Mutations of a nanobody against a putative pterin-4-alpha-carbinolamine dehydratase

The target was a putative pterin-4-alpha-carbinolamine dehydratase from Micrococcales. Its binding site consisted mainly of strands and loops bearing acidic, polar and hydrophobic side chains. All structures and binding effects described here were predicted, and none was measured.

Target sequence: MPAPDVLTTEQVHSNLTALPQWRYGLGALRTVLKCESSASALALFSTIGALAQEANHHPDVDWRYDTLFITLTSHDAGSKVTTRDAALARSISAEALNAGATARPELLRTVEIALDTDDVEAISETWRTALGYKRQGDGSLTDPFGRGPALWFQETTTPNVNRFHLDVTVPYSESAPILATLAGGGAALDDGAAPSFVVATDTQGNRLCICTEHDREVD

Starting nanobody: QVQLVESGGGLVQAGGSLRLSCAASGRTSGIRRAGWFRRAPGKEREFVATINLYFGSTFYTDSVKGRFTISRDHAKNTVSLQMNSLRPEDTAVYYCAASRRRGLGSLEEGYKYWGQGTRVTVSA

Numbering is sequential along each chain and follows no antibody scheme. Initially, the nanobody's CDR1 reached target Asp215 and Phe197, CDR2 lay between target Thr157 and Phe197, and CDR3 met target Glu112, Trp152 and Glu155. Each candidate was made from the template, the best design up to that point.

1. Mutating Asn52 to Asp in CDR2 and Ser106 to His in CDR3 improved the modelled interface. Asn52 had hydrogen-bonded to target Gln154, which Asp52 only grazed. His106, like the serine, hydrogen-bonded to target Glu155, but it also rested against that residue and bonded to target Glu121. Its longer reach may have helped, although the pose shifted and neither mutation was tested alone. This candidate became the template.

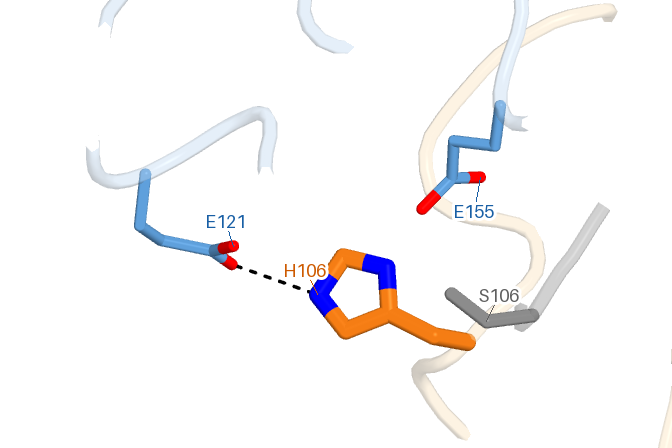
Ser106 to His, with the old side chain gray, the new one orange, and target Glu121 and Glu155 blue. Each close-up shows one of several predicted models, with close polar atoms joined by dashes; a bond that most other predictions lack is treated as absent in the text.

2. Gly30 to Asp in CDR1, with Arg102 to Tyr in CDR3, was predicted to destabilize the complex severely. Gly30 had shared a backbone hydrogen bond with target Asp215, while Arg102 had formed salt bridges with target Glu112 and Asp138 and leaned on Trp152. The candidate could not be placed reliably, so its contacts were unknown. Adding an acid and removing a cation near target carboxylates were both plausible causes. The template was kept.

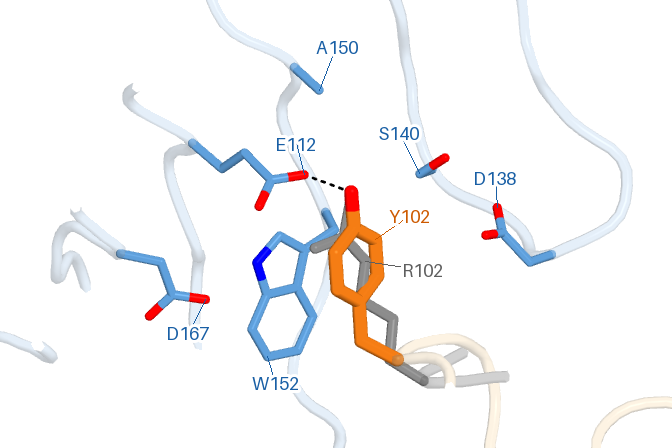
Arg102 to Tyr, shown with target residues including Glu112, Asp138 and Trp152.

3. With Arg32 to Tyr in CDR1, the modelled interaction became much weaker. The arginine had only brushed target Trp152, whereas the tyrosine packed against target Phe197. Elsewhere, contacts were traded, and binder Arg27 lost its salt bridge to target Glu217. The local contacts did not explain so large a loss, though removing positive charge near an acidic surface may have contributed. The mutation was dropped.

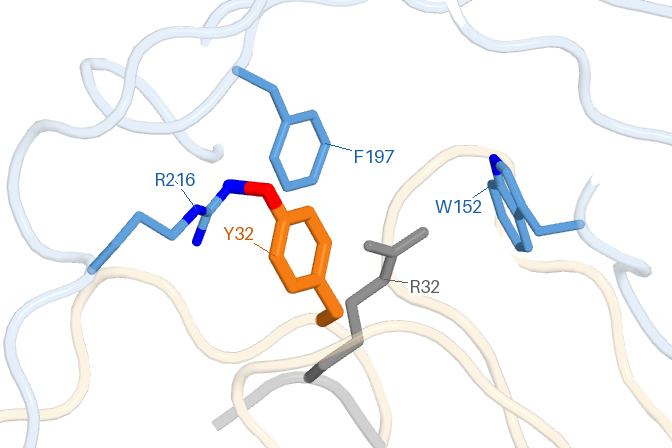
Arg32 to Tyr, with target Trp152, Phe197 and Arg216.

4. The CDR3 mutations Arg102 to Met and Lys112 to His made the modelled interface deteriorate. Met102 lay against target Trp152 and Asp167 but could not form the arginine's salt bridges. His112 settled on target Val218, whereas the lysine had scarcely reached Asp219, and the pose moved. The lost ion pairs were a likely cost, though the two mutations were not separated. Neither was retained.

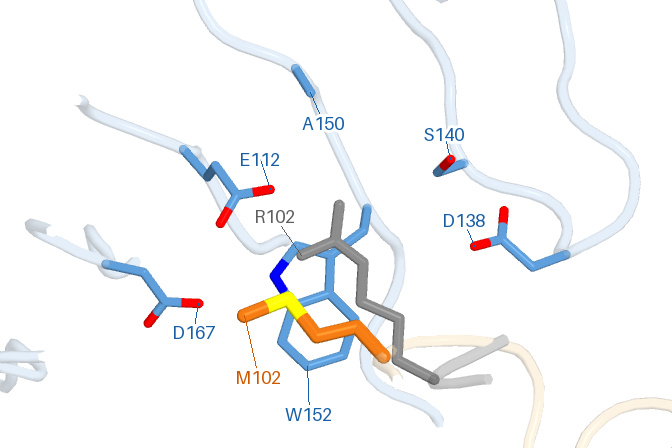
Arg102 to Met, among target residues including Glu112, Asp138, Trp152 and Asp167.

5. Combining Arg33 to Tyr in CDR1 with the reversion of His106 to Ser weakened the modelled interaction. Arg33 had made no lasting target contact, and Tyr33 merely skimmed target Trp152 and Gln154. In a shifted pose, Ser106 still bonded to target Glu155 but no longer to Glu121. This was consistent with a useful role for the histidine, but losing the charge of Arg33 could also have mattered. The template stood.

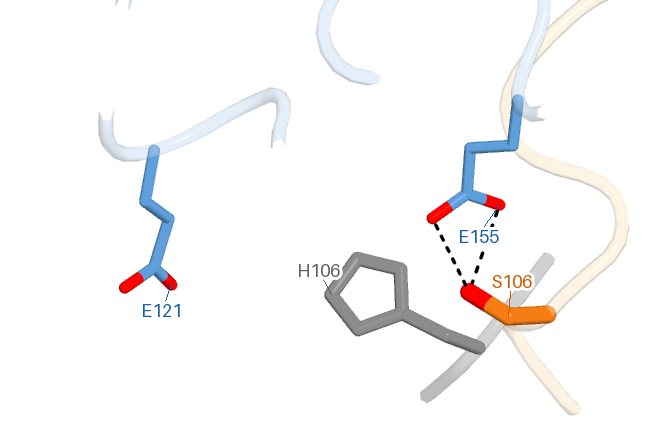
His106 to Ser, with target Glu121 and Glu155.

6. Tyr54 to Arg in CDR2 and Leu104 to Gly in CDR3 were together predicted to destabilize the complex. Tyr54 had touched target Ser196 and Phe197 and hydrogen-bonded to Arg216. Arg54 instead formed a salt bridge with target Asp167 and lay along Phe197, Val199 and Cys209. Gly104 gave up most of the leucine's contact with target Asp138 and may have made the loop more flexible. This comparison alone could not assign the loss, and the pair was discarded.

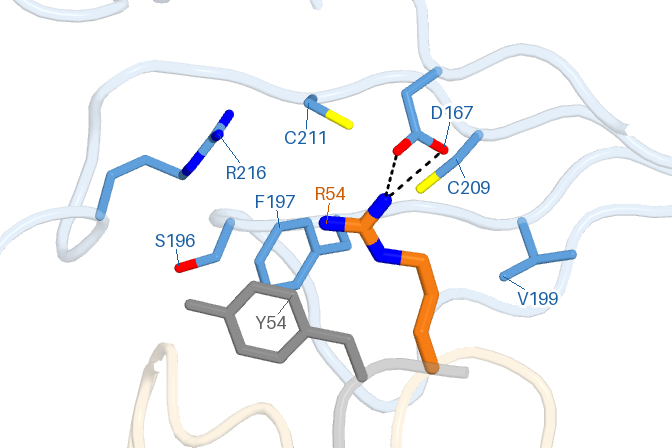
Tyr54 to Arg, with target residues including Asp167, Ser196, Phe197 and Arg216.

7. On mutation of Arg101 to Leu in CDR3, the modelled interface deteriorated sharply. The arginine had rested against target Asp138, while the leucine found no consistent partner. A shorter, uncharged side chain probably suited this acidic loop poorly. The template kept Arg101.

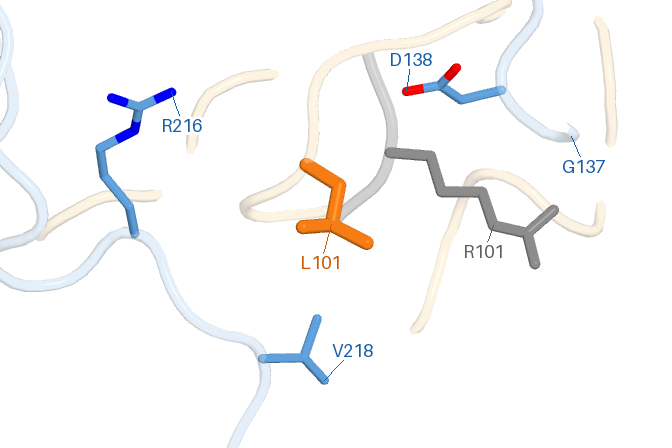
Arg101 to Leu, with target Gly137, Asp138, Arg216 and Val218.

8. Tyr54 to Arg on its own was predicted to stabilize the complex. The arginine gave up the tyrosine's contacts with target Ser196 and Arg216, but paired with target Asp167, hydrogen-bonded to His165 and packed against Phe197 and Cys209. A hydrocarbon stem ending in a positive group seemed well matched to a hydrophobic patch bordered by an acid. By comparison, the loss in candidate 6 could be traced to Leu104 to Gly. Arg54 entered the template.

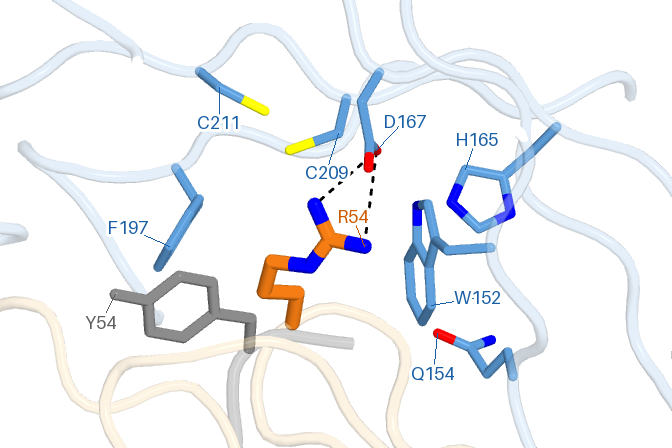
Tyr54 to Arg, with target residues including His165, Asp167, Phe197 and Cys209.

9. Gly103 to Lys in CDR3 greatly weakened the modelled interaction. The lysine lay against target Asp138, which the glycine had hardly touched, but formed no salt bridge. Meanwhile binder Arg102 lost its hydrogen bond to target Ser140, and binder His74 left target Ala193. The loop may have needed glycine's small size or backbone freedom, and Gly103 stayed.

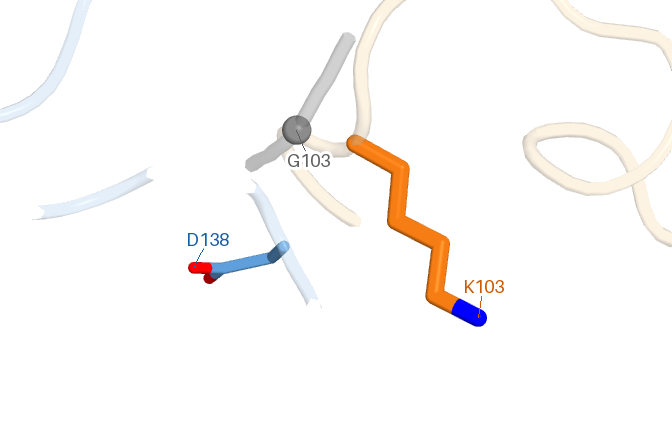
Gly103 to Lys, with target Asp138.

10. When Arg102 to Lys was paired with Lys112 to Asp in CDR3, the modelled interaction grew stronger. Lys102 preserved the salt bridge to target Glu112 and the packing against Trp152, but not the arginine's links to Asp138 and Ser140. Lys112 had lacked a steady partner in this template, whereas Asp112 met target Val218. Binder Arg100 also gained contact with target Arg216. The contacts alone did not show which mutation helped, and both were carried forward.

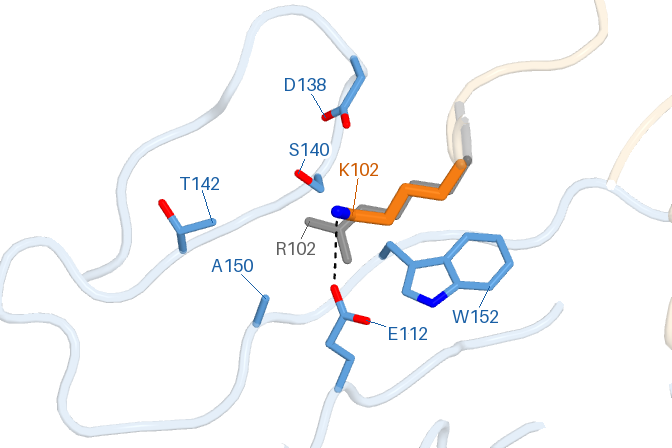
Arg102 to Lys, with target residues including Glu112, Asp138, Ser140 and Trp152.

11. Lys102 to Leu was predicted to destabilize the complex markedly. The leucine still contacted target Trp152, but the salt bridge to target Glu112 disappeared, as did the bond from binder Arg54 to target His165. This single mutation suggested that position 102 needed positive charge beyond packing, in agreement with the tyrosine and methionine candidates. The lysine was retained.

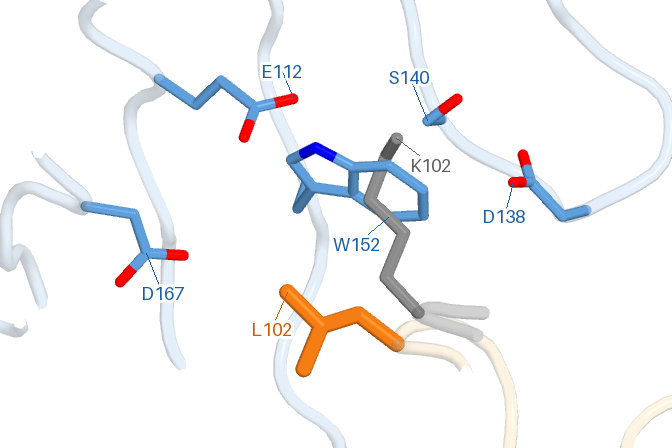
Lys102 to Leu, with target residues including Glu112 and Trp152.

12. Reverting Lys102 to Arg left the strength of the modelled interaction essentially unchanged. The arginine kept the contacts with target Glu112 and Trp152 and recovered those with Asp138 and Ser140, which apparently brought little net benefit. Since either cation served, the gain in candidate 10 probably came from binder Asp112. The template remained as it was.

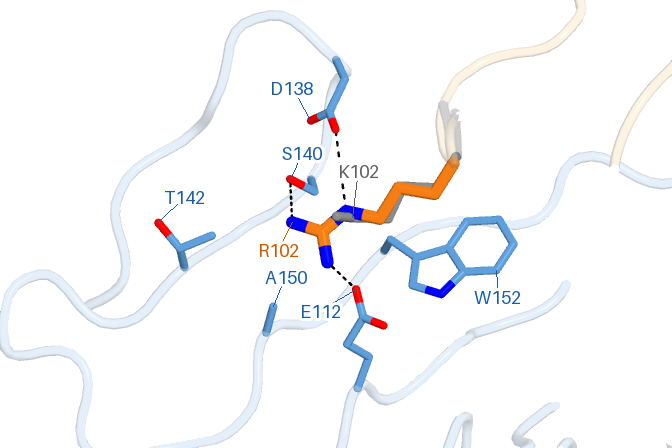
Lys102 to Arg, with target residues including Glu112, Asp138, Ser140 and Trp152.

13. After Arg100 to Gln and Asp112 to Ser, both in CDR3, the modelled interface deteriorated. Arg100 had hydrogen-bonded to the backbone of target Asp215 and stretched along Arg216, Glu217 and Val218, of which Gln100 reached only Glu217. Ser112 lost the aspartate's contact with target Val218 and just grazed Glu217. Either mutation could have loosened the hold on the target's acidic C-terminal tail, and neither was kept.

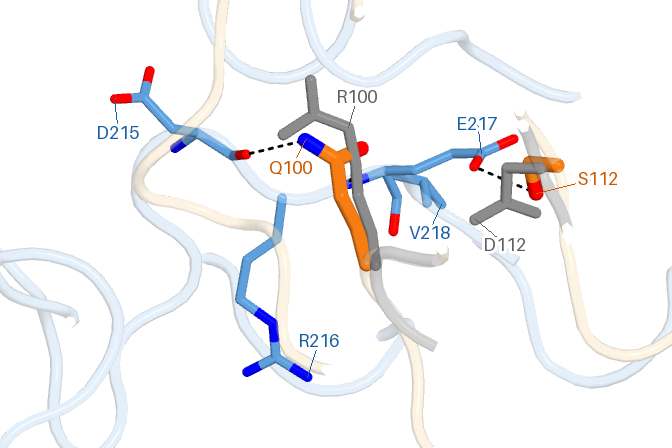
Arg100 to Gln and Asp112 to Ser, with target Asp215, Arg216, Glu217 and Val218.

14. Arg54 to His in CDR2 made the modelled interaction far weaker. The histidine kept contact with target Phe197 but lost the arginine's links to target Asp167, His165 and Cys209. Binder Ser29 and Gly30 also lost hydrogen bonds to target Ser196. Like the original tyrosine, a largely neutral ring presumably could not replace a long cation here. The mutation was rejected.

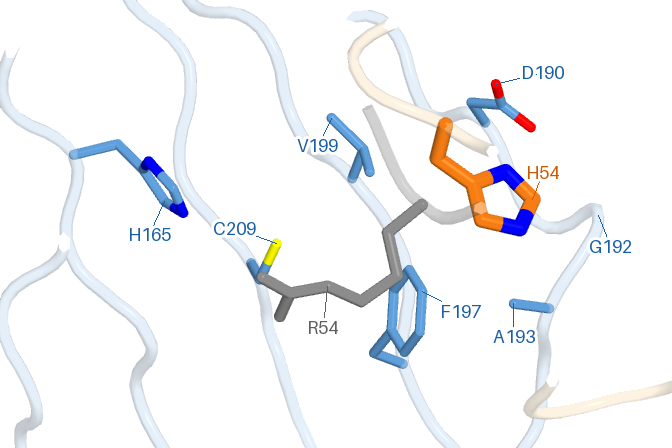
Arg54 to His, with target residues including His165, Phe197, Val199 and Cys209.

The best design overall was candidate 10, whose modelled interaction was far stronger than that of the starting nanobody and whose interface was predicted with confidence. It carried Asn52 to Asp, Tyr54 to Arg, Arg102 to Lys, Ser106 to His and Lys112 to Asp.

Final nanobody: QVQLVESGGGLVQAGGSLRLSCAASGRTSGIRRAGWFRRAPGKEREFVATIDLRFGSTFYTDSVKGRFTISRDHAKNTVSLQMNSLRPEDTAVYYCAASRRKGLGHLEEGYDYWGQGTRVTVSA

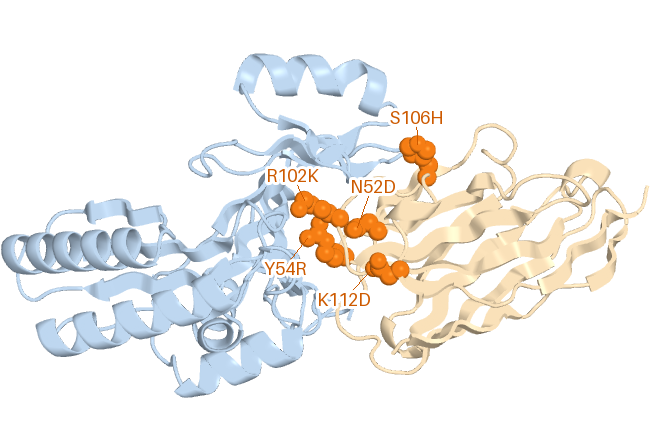
The final complex, with the target pale blue, the nanobody pale orange and the side chains that differ from the start as orange spheres.

The predictions favored a binder that brought long, positive side chains to target acids lying beside aromatic residues. The clearest cases were arginine at binder position 54, against target Asp167 and Phe197, and lysine or arginine at 102, against target Glu112 and Trp152. They also favored keeping binder Arg32, Arg101, Gly103 and Leu104. Support was indirect for binder Asp112, and came only from paired mutations for Asp52, Arg100 and His106. Binder Phe55, against target Val199 and Cys209, and binder Thr58 and Phe59, along target Thr156 and Thr157, also carried the interface but were never varied.

The changes to avoid, by these predictions, were replacing the interfacial cations with neutral side chains, putting a large residue at binder position 103, and removing the side chain at 104. Added contact alone, as with binder Tyr32 or Lys103, did not ensure a stronger modelled interaction.